How do you hold on to a surface where greasy side chains sit among charges and exposed backbone? A binder has to cover the first while giving the polar groups partners to replace the water they lose. That is our problem with a Cro/CI family transcriptional regulator from Pseudomonas, and our binder is a nanobody. The structures, and every judgment that an edit helps, hurts or preserves binding, are computed rather than measured.

Here is the target: MRPEEILIPQYDVRGAMGHGQVPADYNEAIRNLVIREDVLREKGVTYTSPEALAMITGWGQSMEGTINDKDPVIVDRGVNEFIGEGVYVLTWHGLLYIKRVQQKDAEHFWLISDNPKNKDLEARIEDVTIHAKVLLVWNAKKV

And the starting nanobody: EVQLVESGGGLVQAGGSLRLSCVASGITYSLDSVAWYRQPPGNERDWVATIGAVKINYADSVKGRFTVSRDNAKNTLYLQMNSLEPEDTATYYCWDFWDNIWGQGTLVTVSS

In silico complex, binder last:
Amino acid sequence: MRPEEILIPQYDVRGAMGHGQVPADYNEAIRNLVIREDVLREKGVTYTSPEALAMITGWGQSMEGTINDKDPVIVDRGVNEFIGEGVYVLTWHGLLYIKRVQQKDAEHFWLISDNPKNKDLEARIEDVTIHAKVLLVWNAKKV
Amino acid sequence: EVQLVESGGGLVQAGGSLRLSCVASGITYSLDSVAWYRQPPGNERDWVATIGAVKINYADSVKGRFTVSRDNAKNTLYLQMNSLEPEDTATYYCWDFWDNIWGQGTLVTVSS
């Protein structure tokens, strides 16, 4: 791997997150992405470190319009607390979500579904564990 | 190559304590997105606790009785279980979110 390239491991967390339930066992191999750092900079992407980057596959309908089902998503695993409005990978009451997070007040977040058909959820900040922040979504188009 | 191995399970009387261990091998940074789960006999797996990088969350049924900790030097997670009750009887698993790896489980039996 060349010095200007970043290795981004891929995880398949879809089976683990089905329908908001706690993930069950799955054995699929994780695929790696090698990408040039300048591609990320051209997108205006900043991250905590190259080693913190991960790729996951978007799931479900709740973030439709931003992250469609099966879109590749680049996340920063080095972001483990709320650092302002954005899209995060989080757990809440043992269930795994990708949601837009806004601070509602001193003790609560809004967990926002970007799909307008879904309701926003109010969560106590203490009940939410942030695992990563979403940096990029790759929307593929069939031609 | 990545493995999680639980240990420390056994038979204990109600009111007693046990400490479970989850030893990881072949894993870096993965131990900051890990959870403990348990599967009571004949039932589905239940969430027990999540260890994040900056906080730990517990299921309501175990708050105040169970404590999760991490020893980075040993690449080990612990579940300290106090004031055990018969309904805590289950096989306890650790799970690593990013690697999607489960341990084999360790059986805890709490007798009345």
């Amino acid at each position: 791997m060349r010095p200007e390239e970043i290795l981004i491991p891929q995880y398949d967390v879809r089976g683990a997150m089905g329908h908001g339930q706690v993930p069950a066992d799955y054995n699929e191999a994780i695929r790696n992405l090698v990408i040039r750092e300048d591609v990320l900079r051209e997108k205006g992407v900043t991250y905590t470190s190259p080693e913190a980057l991960a790729m996951i596959t978007g799931w479900g309908q709740s973030m439709e319009g931003t992250i469609n089902d099966k879109d590749p998503v680049i996340v920063d695993r080095g972001v483990n607390e709320f650092i302002g409005e954005g899209v995060y990978v989080l757990t809440w009451h043992g269930l795994l979500y990708i949601k837009r997070v806004q601070q509602k007040d001193a003790e609560h977040f809004w967990l926002i579904s970007d799909n307008p058909k879904n309701k926003d959820l109010e969560a106590r900040i203490e009940d939410v564990t942030i695992h990563a922040k979403v940096l990029l979504v790759w929307n593929a188009k069939k031609v | 190559e990545v493995q999680l191995v639980e240990s420390g399970g056994g038979l204990v009387q109600a009111g007693g304590s046990l400490r479970l261990s989850c030893v990881a091998s072949g894993i870096t940074y993965s131990l900051d997105s890990v959870a403990w789960y348990r599967q009571p006999p004949g039932n589905e797996r239940d969430w027990v606790a999540t260890i994040g990088a900056v906080k730990i969350n517990y299921a309501d049924s175990v708050k105040g009785r169970f404590t999760v900790s991490r020893d980075n030097a040993k690449n080990t997670l612990y579940l300290q279980m106090n004031s055990l009750e018969p309904e805590d009887t289950a096989t306890y698993y650790c799970w690593d979110f990013w690697d999607n790896i489960w341990g084999q489980g360790t059986l805890v039996t709490v007798s009345s």

Numbering is sequential along each chain, with no antibody scheme. Every edit is to the binder, made on the best design so far, which we call the baseline.

## Mutant 1: D99→L

D99→L against the baseline: a large predicted advantage to the mutant, which we keep. The aspartate in CDR3 only grazes target Y11, and leucine finds no lasting partner. Elsewhere, binder W98 gains target V13 and I56, and binder V54 gains target N80, although binder S33 loses its hydrogen bond to target H131. Removing the charge may help the neighboring tryptophan settle.

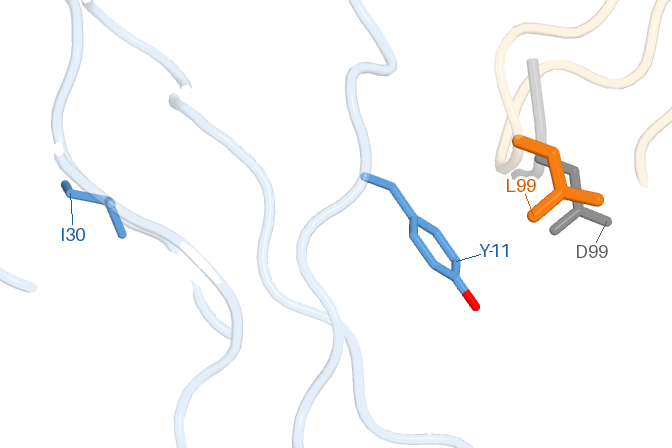
D99→L, with the old side chain gray, the new one orange, and target Y11 and I30 blue. These views use one predicted model apiece and draw its polar contacts as dashes; some don't hold up in repeat predictions, and the text doesn't count them.

## Mutant 2: T50→H, K55→N

With T50→H and K55→N in CDR2, predicted affinity falls. Histidine presses on target T129 and H131, where threonine made little contact. Asparagine keeps lysine's hydrogen bonds to the target backbone at I125 and V128, but loses E126 and T129. The pose shifts too, and we cannot divide the blame.

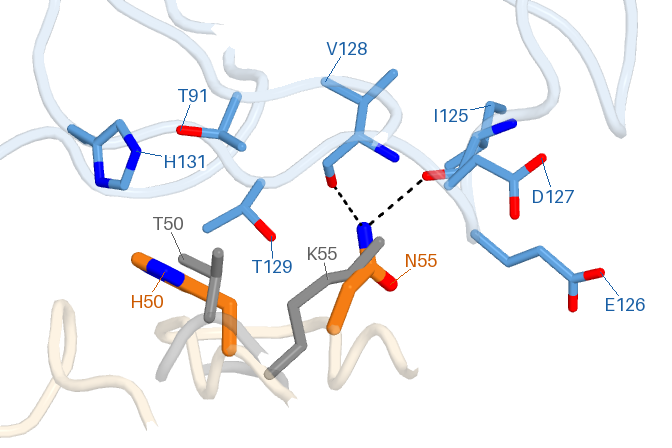
T50→H and K55→N beside target T91, I125 through T129, and H131.

## Mutant 3: W98→S

The W98→S mutant looks, in the model, like a far worse binder. Tryptophan spans target Y11, V13, I56, V75, R77, H131 and A132. With serine no reliable pose emerges, presumably because so small a side chain cannot fill that pocket.

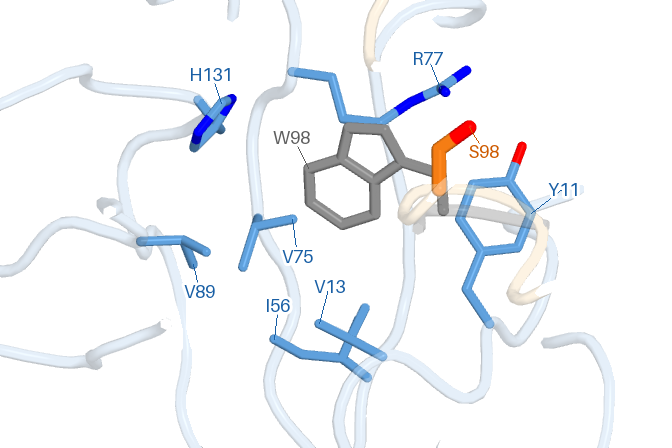
W98→S laid onto the baseline pose, among target Y11, V13, I56 and R77.

## Mutant 4: G52→L, W95→I

In silico, G52→L with W95→I lowers affinity sharply. Glycine in CDR2 skims target T129 and H131, while tryptophan in CDR3 rests on target A16. The mutant cannot be placed with confidence; crowding at the first site or lost packing at the second could be responsible.

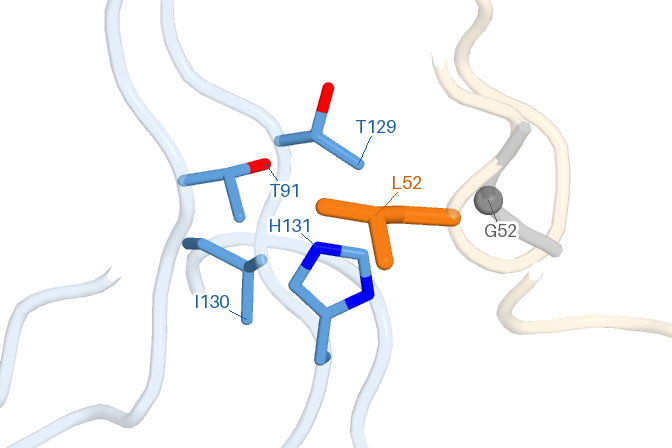
G52→L laid onto the baseline pose, near target T129 and H131.

## Mutant 5: K55→Y, F97→N

The mutant with K55→Y and F97→N is expected to bind far less tightly. In the baseline, lysine bonds to the target backbone and phenylalanine in CDR3 lies against target H131. We give up both an amine and a nonpolar ring, and with no trustworthy pose, either remains suspect.

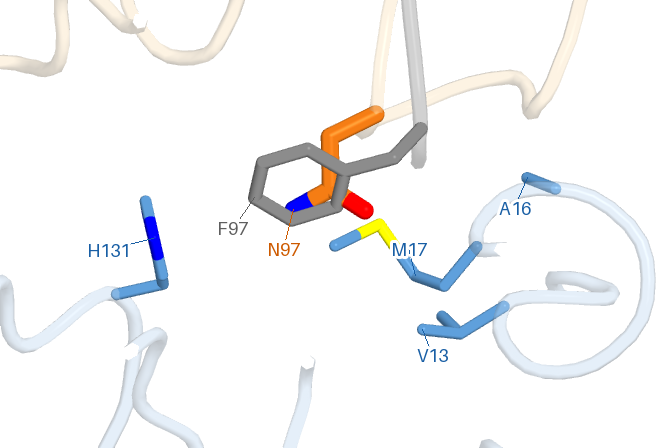
F97→N laid onto the baseline pose, near target V13, A16 and H131.

## Mutant 6: L31→F, F97→L

Grafting L31→F and F97→L onto the baseline improves its predicted grip, and both go forward. Position 31 in CDR1 makes no stable contact either way. L97 keeps target H131 and adds V13 and L96, while binder S33 regains its hydrogen bond. A branched side chain may fit this nonpolar patch better, though the edits are not tested separately.

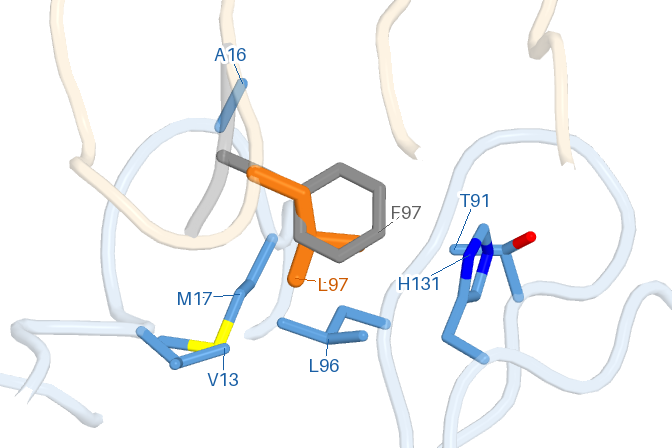
F97→L among target V13, L96 and H131.

## Mutant 7: V34→A, A53→V

V34→A with A53→V against the baseline: predicted advantage to the mutant, our new baseline. Position 34 in CDR1 has no steady target partner, and position 53 in CDR2 touches target N80 before and after. Binder K55 recovers the packing on target T129 that it lost in the previous step, but the contacts explain little of the gain.

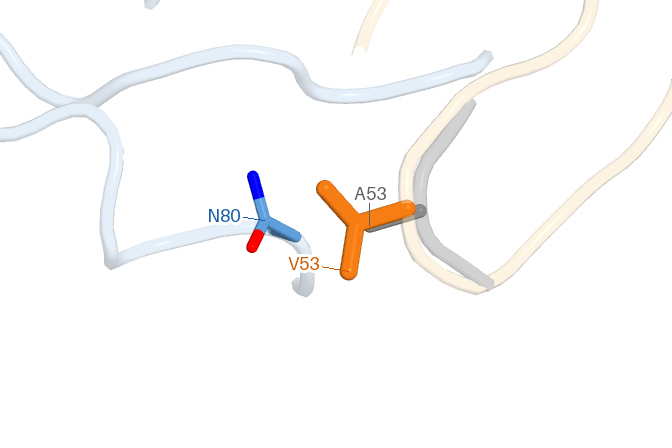
A53→V beside target N80.

## Mutant 8: S33→R, K55→E

With S33→R and K55→E, computed affinity drops steeply, and no convincing pose remains. Serine in CDR1 hydrogen-bonds to target H131, where arginine may be too large. Lysine donates hydrogen bonds to the target backbone, which glutamate cannot do, and nearby target E126 may repel the new acid.

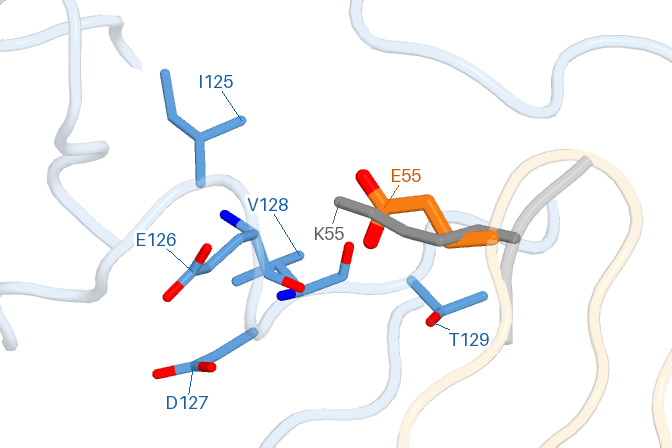
K55→E laid onto the baseline pose, along target I125 through T129.

## Mutant 9: G52→M, W98→N

G52→M with W98→N looks like a far worse binder in the model, again without a dependable pose. Methionine adds bulk beside target T129 and H131, and asparagine removes the ring that fills the pocket. Judging by W98→S, that second edit could be enough.

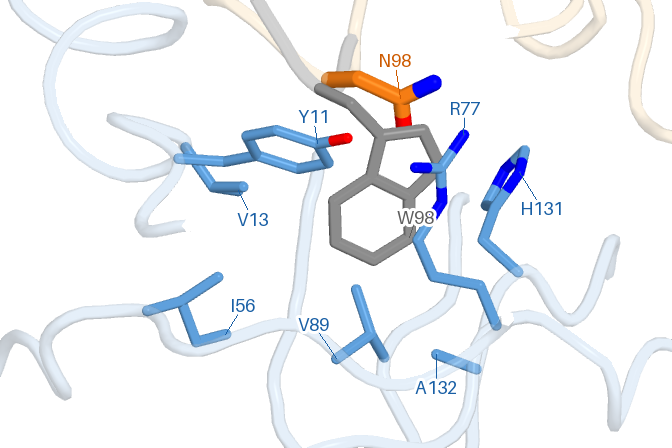
W98→N laid onto the baseline pose, among target Y11, V13, I56 and H131.

## Mutant 10: W98→Y

In silico, W98→Y brings a large decline in affinity. Tyrosine keeps target Y11, V13 and R77, and the residue forms hydrogen bonds to the target backbone at D12 and H131. But packing on target I56, V75, H131 and A132 is gone. Apparently those bonds cannot repay the loss of the larger ring system.

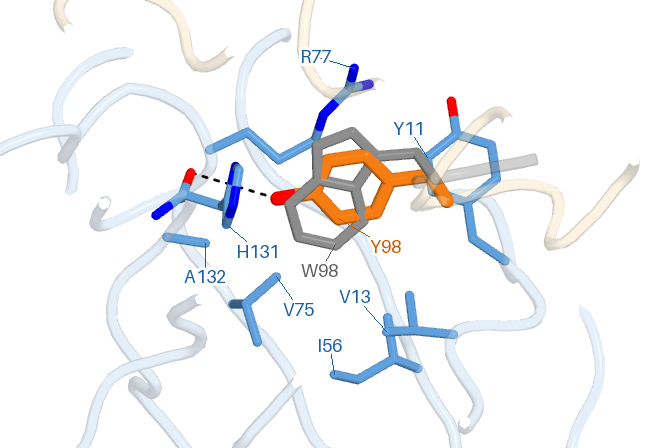
W98→Y among target Y11, I56, V75, R77 and A132.

## Mutant 11: L97→M

The L97→M mutant is expected to bind about as well as the baseline, so leucine stays. Methionine holds target L96 and H131 and lets go of V13. Similar size and nonpolar character probably make it a fair substitute.

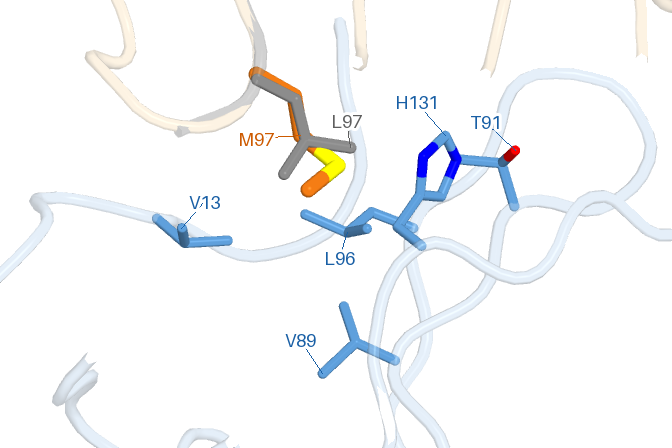
L97→M near target V13, L96 and H131.

## Mutant 12: V54→I

Grafting V54→I onto the baseline leaves its predicted grip about the same, and we keep valine. Both side chains lie against target N80 and E81, so the extra carbon in CDR2 seems to find nothing new.

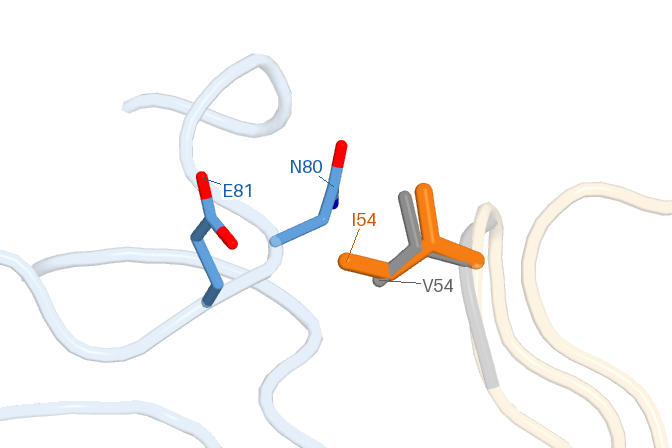
V54→I beside target N80 and E81.

## Mutant 13: T50→A

T50→A against the baseline: predicted advantage to the baseline. Threonine brushes target T91 and H131, alanine only T91. Meanwhile, binder N57 moves a hydrogen bond from the target backbone at E126 to D127. Even a lightly touching residue may help position its neighbors.

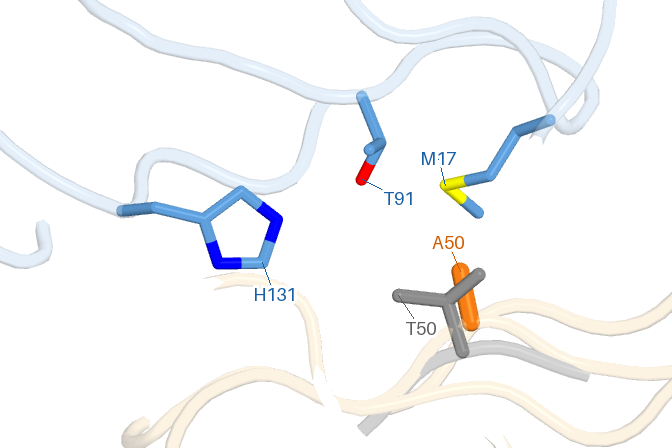
T50→A near target M17, T91 and H131.

## Mutant 14: G52→D, N57→I

With G52→D and N57→I in CDR2, predicted affinity falls far below the baseline. Aspartate packs against target T129 and H131, which glycine only skims, and hydrogen-bonds to the histidine. Isoleucine covers target D127 through T129 but forfeits asparagine's hydrogen bonds to T129 and the E126 backbone. The cost could come from burying a charge, losing those bonds, or both.

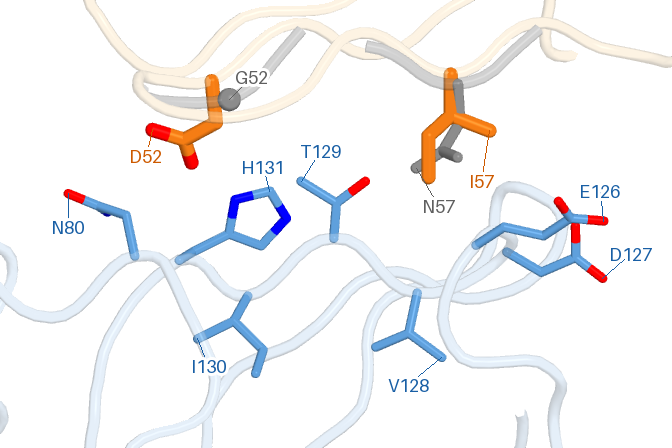
G52→D and N57→I along target E126 through H131.

## Mutant 15: D32→E, L97→V

The mutant with D32→E and L97→V looks like a worse binder in the model. Glutamate in CDR1 keeps the charge but loses aspartate's salt bridge to target R77. Valine scarcely reaches leucine's partners, target V13, L96 and H131, and binder W98 loses target I56. Side-chain length may matter at both positions.

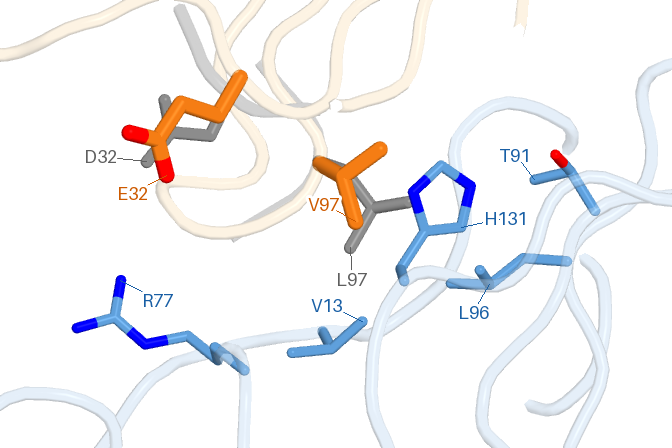
D32→E and L97→V near target R77, V13, L96 and H131.

## Mutant 16: T50→L, N57→H

In silico, affinity declines with T50→L and N57→H, so the baseline stands. Leucine makes firmer contact than threonine, resting on target T91 and T129, and histidine preserves asparagine's interactions with target E126, D127 and T129. The contacts do not explain this loss.

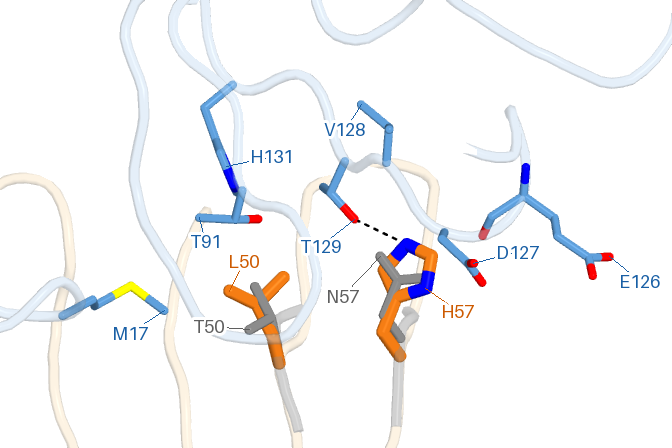
T50→L and N57→H near target T91, E126, D127 and T129.

## What this target asks for

Our best design is mutant 7, carrying L31→F, V34→A, A53→V, F97→L and D99→L. It is predicted to bind far better than the start, with a confidently modelled interface.

Here is its sequence: EVQLVESGGGLVQAGGSLRLSCVASGITYSFDSAAWYRQPPGNERDWVATIGVVKINYADSVKGRFTVSRDNAKNTLYLQMNSLEPEDTATYYCWDLWLNIWGQGTLVTVSS

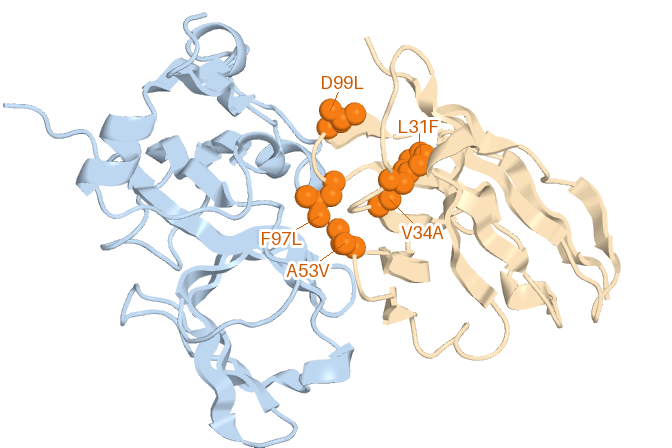
The final complex, with the target pale blue, the binder pale orange, and side chains that differ from the start as orange spheres.

The predictions favor a nonpolar CDR3 built around W98, which fills the pocket lined by target Y11, I56 and V75. Beside it, they favor leucine or methionine at binder position 97, and leucine over aspartate at 99.

Around that core, they favor polar partners: binder K55 and N57 along target I125 through T129, binder S33 at target H131, and binder D32 at target R77. These preferences, like that for glycine at binder position 52, rest on paired edits and are less certain. Threonine does better than alanine at binder position 50, while valine and isoleucine serve equally at 54.

So the predictions advise against shrinking binder W98, even to tyrosine, adding bulk at 52, or giving up the hydrogen bonds at 55 and 57 for extra packing.